The target surface covered by this binder is mostly β-strand, with adjoining loops and a little of one helix. It belongs to a DUF3006 domain-containing protein from Chitinophaga.

Target sequence: MEQFTLDFDLDGKGYIVVVTPQTMPDGTIYNARLEDLDIRFLPAEDGSLLPVSTTGADPRLLNAIATRILERVNAKNRGKDMGSIP

The starting design is a helical minibinder of 92 residues: SPEEEEANRENDELVRRLTALRAVRQERGEAAAAGEPASAEELREEREMLLSLREGLTEFIEKYKENPEQFADALEFPRKQLRRVERDLAAQ

Folding the sequences together gives this model.
Amino acid sequence: MEQFTLDFDLDGKGYIVVVTPQTMPDGTIYNARLEDLDIRFLPAEDGSLLPVSTTGADPRLLNAIATRILERVNAKNRGKDMGSIP
Amino acid sequence: SPEEEEANRENDELVRRLTALRAVRQERGEAAAAGEPASAEELREEREMLLSLREGLTEFIEKYKENPEQFADALEFPRKQLRRVERDLAAQ
């Protein structure tokens, strides 16, 4: 799965996050880069993404990134099912 | 692949430039909310950033649109940003 870039607002501030997926046998890890932050998101059993090495990043921002990663991944999967919206 | 790595580096540079533009615009929005209008110099600087971004985004899209099977996902973000930049330039 190739690199993709997220663009969203949170609390009136715009964020641009470059995400690099890393496929592993037990799931895909998502490496997110935001300006000076590098955040690794690991797959959890419940399908959510858990951030590691956050170095004090705002939990709301971490959740927003994880949510948008999952939305992007889910949209790609639904494209195989002909249900995705561009 | 070496082609994807080059595109990733080019995308990273565009992201850095877009992030810088957004920081400038956020500061201006905060100042405007406090009743401080943008100076002519600040407006010129923002316009120059938009023009430079338009050029960079266009070059990236033109370079990679010829291989959409490999770069369709990589082109989604720059195309969206180019539409925004062009809209913002037209509004000035």

All structures and outcomes here are computed rather than measured, and they may be mistaken. Each step makes one or more swaps in the incumbent, the best design so far. Residues belong to the binder unless marked as the target's.

## Step 1: D73V

Problem: Asp73, on helix 3, forms a salt bridge with target Lys76 and a backbone hydrogen bond to the like-charged target Glu2. Does D73V push predicted affinity up or down?

Solution: Neither direction, it seems, so the incumbent stays. Valine rests against target Glu2 and Phe4. Relief from repulsion may offset the lost polar contacts.

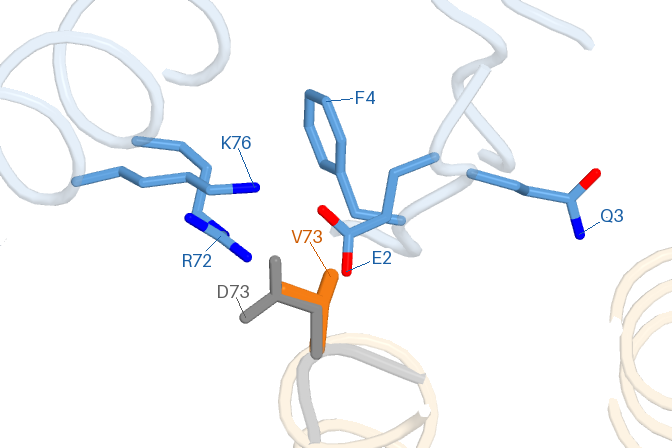
D73V near target Glu2, Phe4 and Lys76, with the old side chain gray, the new one orange and target residues blue. Dashes in these pictures mark polar contacts in a single prediction; the text goes by what most predictions agree on, which may be fewer bonds.

## Step 2: V15I, Q26R, G56E, D73E

Problem: On helix 1, Val15 lies against target Ile16 and Val18, and Gln26 grazes target Lys13. Gly56, on helix 2, has no lasting contact, while Asp73 pairs with target Lys76. Do these swaps cost any binding?

Solution: Yes, much predicted binding is lost. The variant has no reliable placement on the target, so contacts cannot identify the cause.

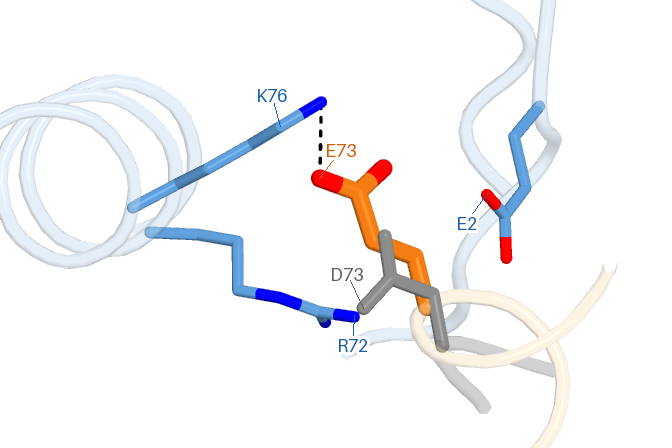
D73E beside target Glu2, Arg72 and Lys76.

## Step 3: N11Q, Q26N, A72M

Problem: Asn11, on helix 1, hydrogen-bonds to target Thr5, Gln26 brushes target Lys13, and Ala72, on helix 3, has no regular partner. Do these swaps disrupt association?

Solution: Yes, modelled association is badly disrupted, leaving no clear binding position. Glutamine may be too long for the hydrogen bond, though that swap is not isolated.

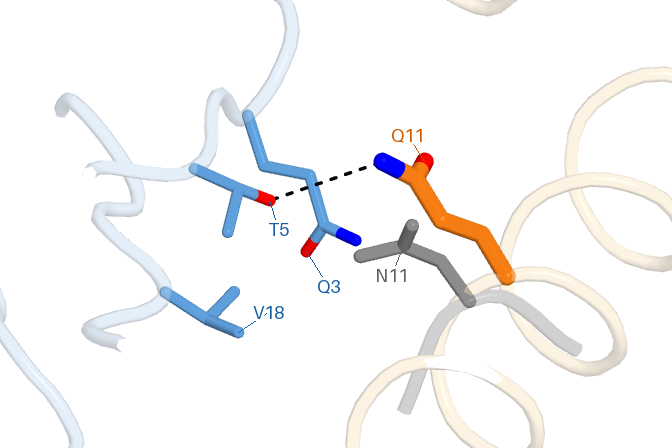
N11Q with target Gln3, Thr5 and Val18.

## Step 4: D73E, E76M, F77L

Problem: Along helix 3, Asp73 pairs with target Lys76, Glu76 pairs with target Arg72, and Phe77 covers target Thr5, Asp7 and Ile16. Is this variant a downgrade from the incumbent?

Solution: Yes, a large predicted downgrade, with uncertain docking. Giving up a salt bridge and an aromatic ring together may remove too much support.

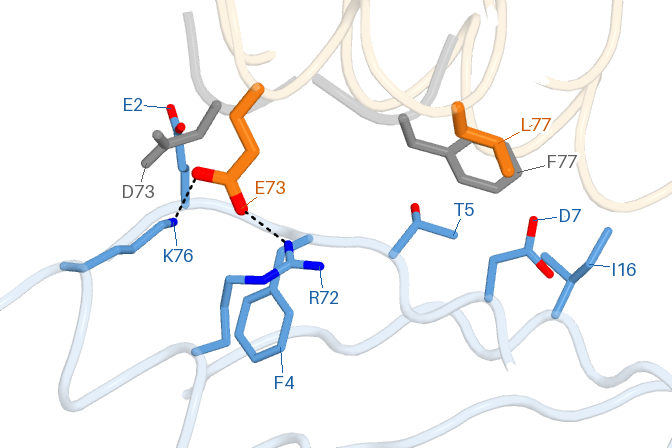
D73E and F77L with target Glu2, Thr5, Asp7, Ile16 and Lys76.

## Step 5: R22E

Problem: Arg22, on helix 1, forms a salt bridge with target Asp7 and leans on target Ile16. Which way does R22E push affinity?

Solution: Sharply down, in the prediction, and no dependable complex emerges. Reversing the charge probably turns attraction to target Asp7 into repulsion.

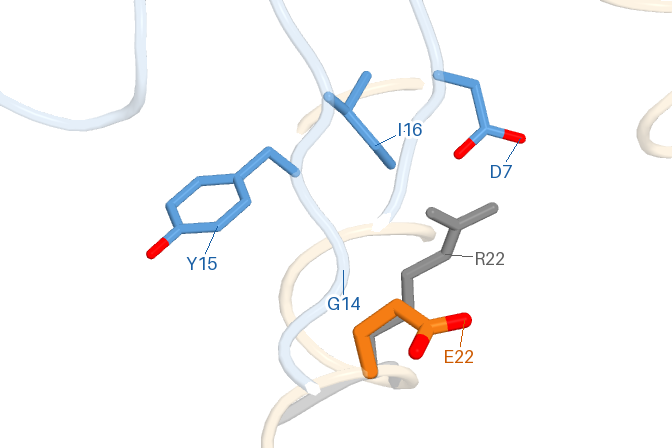
R22E, overlaid on the earlier design's pose, near target Asp7 and Ile16.

## Step 6: N8S, D12W, V15N, R22F

Problem: On helix 1, Asn8 hydrogen-bonds to target Gln3, Asp12 skims target Gln3 and Val18, Val15 meets target Ile16 and Val18, and Arg22 pairs with target Asp7. Do these swaps cost us anything?

Solution: Yes, computed binding falls steeply, and the binder's placement is unclear. Losing both nonpolar packing and a salt bridge is a plausible cause.

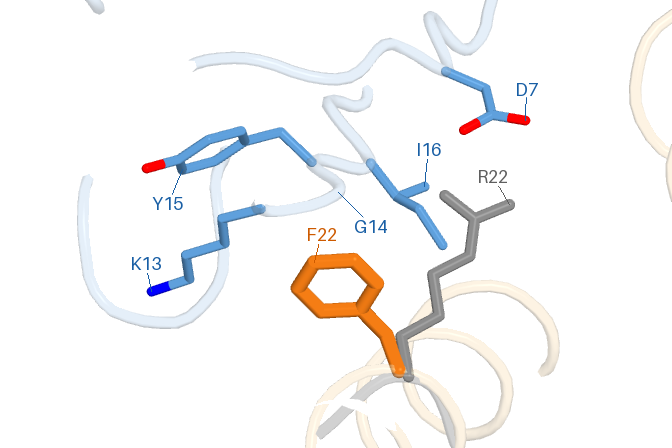
R22F, superimposed on the earlier pose, with target Asp7, Lys13 and Ile16.

## Step 7: N8R, V15I, R22K, D73E

Problem: Asn8 bonds to target Gln3, and Val15 touches target Ile16 and Val18. Arg22 and Asp73 pair with target Asp7 and Lys76, respectively. Do these swaps disrupt association?

Solution: Yes, predicted association is severely disrupted, with no trustworthy arrangement. Three swaps are conservative, hinting that shape matters, but N8R could equally be responsible.

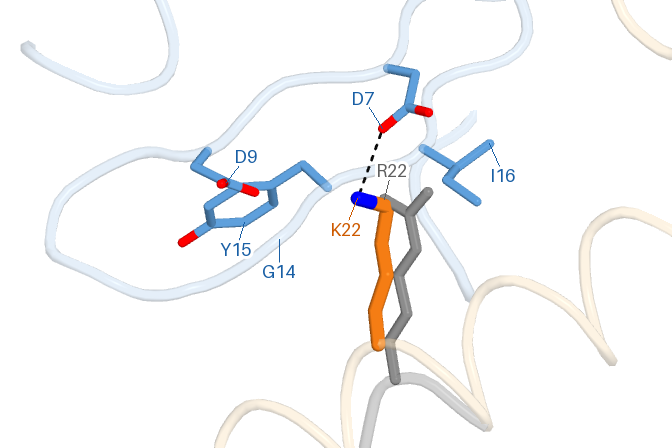
R22K near target Asp7, Asp9 and Ile16.

## Step 8: G56E

Problem: Gly56 sits on helix 2 without a consistent target contact. Should G56E alone be considered a downgrade?

Solution: No, it is predicted to be essentially a lateral move, and the incumbent stays. Glutamate finds no target partner either, suggesting that this swap does not by itself explain step 2.

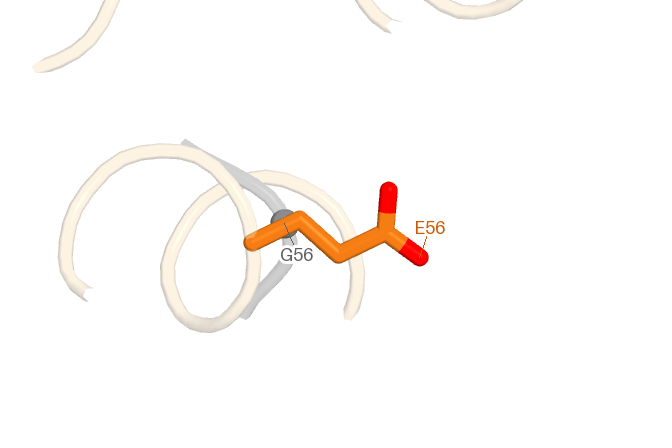
G56E, with no target residue near enough to draw.

## Step 9: D12E

Problem: Asp12, on helix 1, only just reaches target Gln3 and Val18. Does D12E move affinity up or down?

Solution: Up, by prediction, and D12E joins the incumbent. Glu12 hydrogen-bonds to target Gln3, while Asn8 loses its own bond to that residue. The extra methylene probably provides the reach for a better-placed bond.

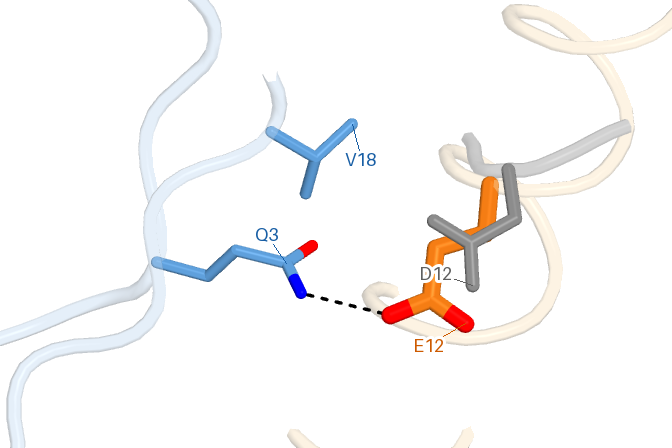
D12E beside target Gln3 and Val18.

## Step 10: E4L, E76Q, K80M

Problem: Glu4, on helix 1, lies near the like-charged target Glu2. On helix 3, Glu76 pairs with target Arg72, and Lys80 grazes target Asp7. Do these swaps cost any binding?

Solution: Yes, predicted binding is lost. Leu4 rests on target Glu2, Gln76 hydrogen-bonds to target Arg72, and Met80 lies against target Asp7. Weaker charge attraction along helix 3 may outweigh any relief at position 4.

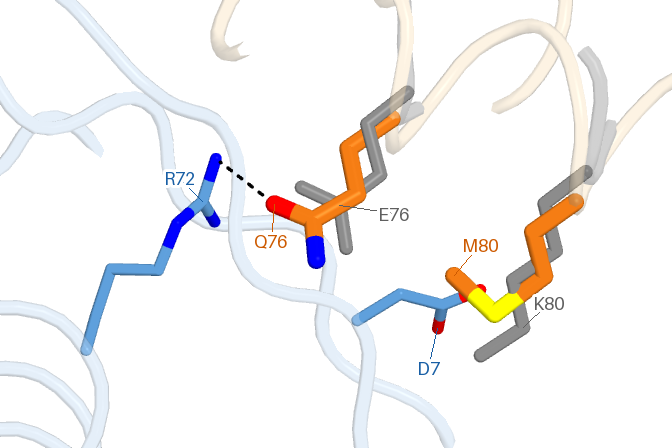
E76Q and K80M with target Asp7 and Arg72.

## Step 11: E4I, Q70K, D73V, R79E

Problem: Glu4 and Asp73 both sit near target Glu2, and Asp73 also pairs with target Lys76. On helix 3, Gln70 brushes target Glu2, while Arg79 has no stable contact. Do these swaps disrupt association?

Solution: No, modelled association is promoted, and all four carry forward. Val73 nestles against target Glu2, which Ile4 and Lys70 touch lightly. Clearing two negative charges from its surroundings may help, but no single swap earns the credit, and D73V alone makes little difference in step 1.

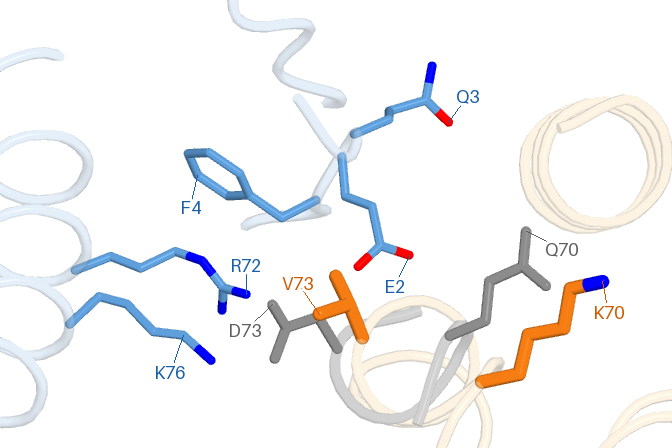
D73V and Q70K near target Glu2, Phe4 and Lys76.

## Step 12: Q26M

Problem: In this incumbent, Gln26 lies against target Lys13. Does Q26M raise or lower affinity?

Solution: It lowers predicted affinity. Methionine touches the same lysine, so the contacts do not explain the loss.

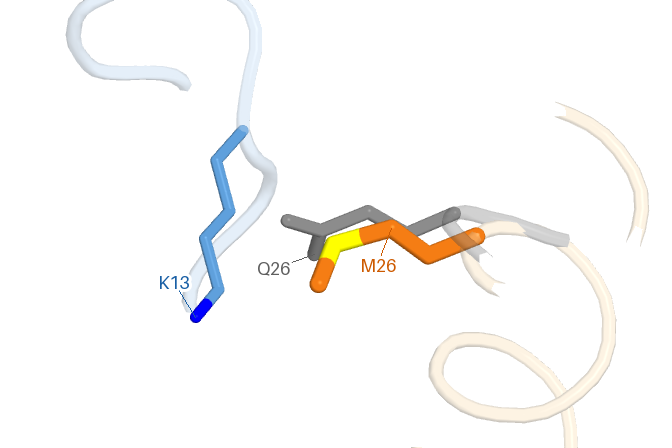
Q26M next to target Lys13.

## Step 13: R22F

Problem: Arg22 still pairs with target Asp7 and rests on target Ile16. Does R22F alone cost us anything?

Solution: Yes, a great deal of predicted binding. Phenylalanine keeps the packing but loses the salt bridge, and Lys80 pairs with target Asp7 instead. That substitute apparently cannot replace the charge at position 22.

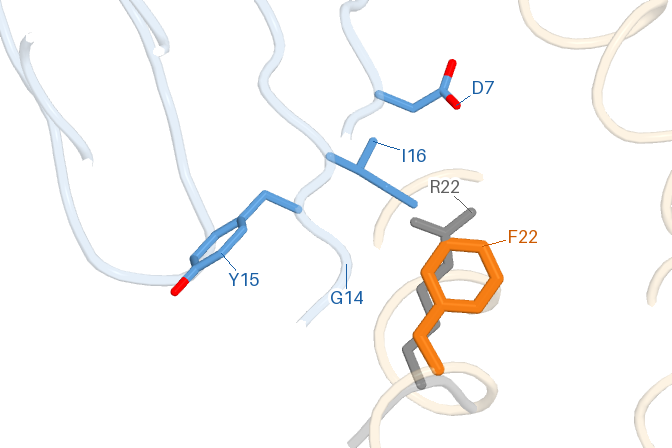
R22F with target Asp7, Gly14, Tyr15 and Ile16.

## Step 14: E12K, T19L, R22N, F77Y

Problem: On helix 1, Glu12 bonds to target Gln3, Thr19 touches target Glu35, and Arg22 pairs with target Asp7. Phe77 covers target Thr5, Asp7 and Ile16. Do these swaps disrupt association?

Solution: Yes, computed association suffers greatly, with no convincing bound position. Losing Arg22 may be enough, given steps 5 and 13, although the other swaps could contribute.

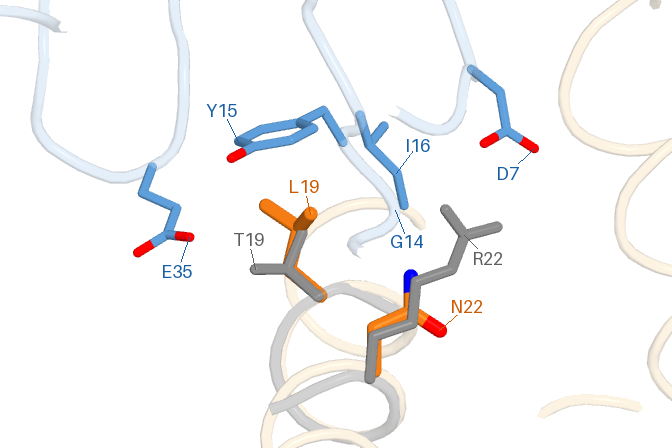
R22N and T19L, placed on the earlier pose, near target Asp7, Ile16 and Glu35.

## Step 15: Q26W, E42Q, I61V

Problem: Gln26 rests on target Lys13, while Glu42 and Ile61, on helix 2, make no sustained target contact. Is this variant a downgrade?

Solution: No, a predicted upgrade, and all three swaps are kept. Trp26 lies against target Lys13, and the other two still lack target partners. A broad ring may suit lysine's long side chain better than flexible methionine does, but the helix 2 swaps could also matter.

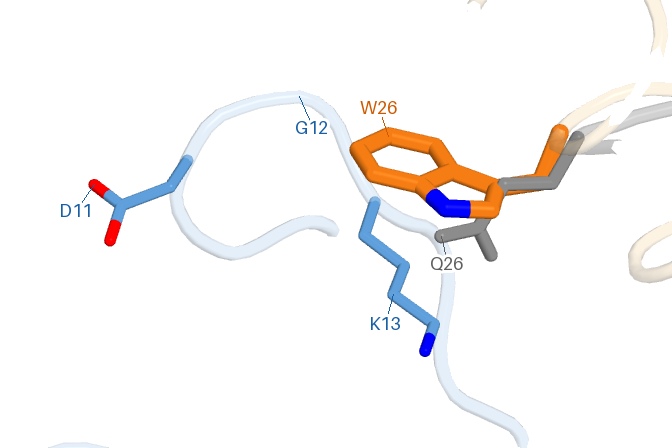
Q26W beside target Asp11, Gly12 and Lys13.

## Step 16: A40P, E59A, E66G

Problem: Ala40, Glu59 and Glu66 lie on helix 2, and none consistently touches the target. Do these swaps push affinity up or down?

Solution: Far down, in the prediction, with no reliable docking. Contacts offer no explanation, but proline and glycine may destabilize the helix and the fold it supports.

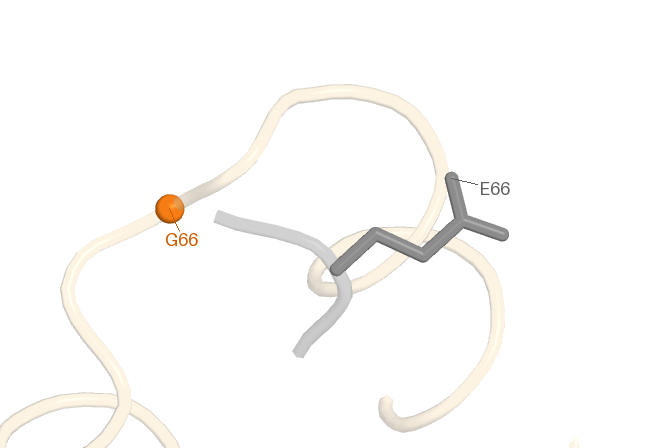
E66G, overlaid on the earlier pose, with no target residue close enough to show.

## Step 17: L18P, R22Q, F77V, R84Y

Problem: Leu18, on helix 1, grazes target Ile16. Arg22 and helix 3's Arg84 both pair with target Asp7, and Phe77 covers target Thr5, Asp7 and Ile16. Do these swaps cost any binding?

Solution: Yes, the expected loss is large, and the bound position is uncertain. Two salt bridges and a ring are removed while proline enters a helix, and any of these could be responsible.

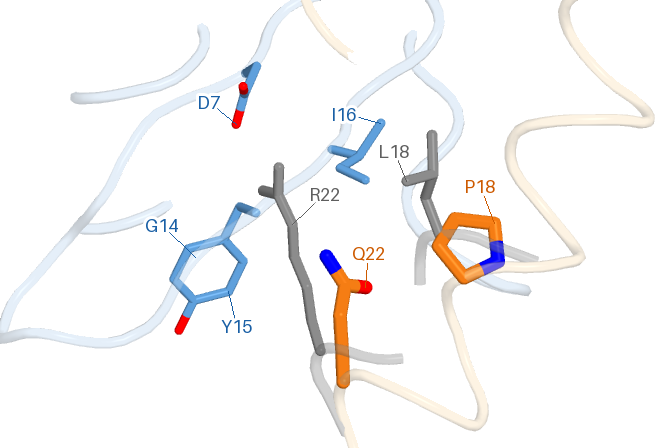
R22Q and L18P, set on the earlier pose, near target Asp7 and Ile16.

## The resulting design

The best design overall comes from step 15 and is predicted to bind far better than the start. It carries E4I, D12E, Q26W, E42Q, I61V, Q70K, D73V and R79E.

Final sequence: SPEIEEANRENEELVRRLTALRAVRWERGEAAAAGEPASAEQLREEREMLLSLREGLTEFVEKYKENPEKFAVALEFPEKQLRRVERDLAAQ

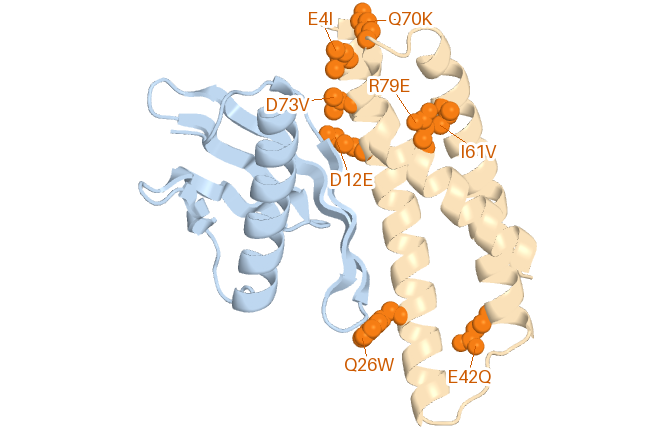
The whole final complex, with the target pale blue, the binder pale orange and side chains that differ from the start as orange spheres.

## What this target wants

The predictions favor positive and polar side chains around target Asp7, where Arg22 and Arg84 form salt bridges and Gln81 adds a hydrogen bond. The evidence is strongest for Arg22, since both of its isolated replacements fare far worse. Nearby, Val15 and Phe77 supply nonpolar packing over target Ile16, though neither is tested alone.

Elsewhere, the predictions favor glutamate over aspartate at position 12 for reaching target Gln3. The best design retains Asn8 against that same residue, Asn11 bonded to target Thr5, Thr19 against target Glu35, and Glu76 paired with target Arg72. Nonpolar Ile4 and Val73 beside target Glu2, and aromatic Trp26 on target Lys13, are favored as parts of combined swaps.

The predictions argue against replacing Arg22 or putting methionine at position 26. More tentatively, they discourage neutralizing Glu76 and Lys80 together, or introducing proline or glycine into helices, even away from the interface.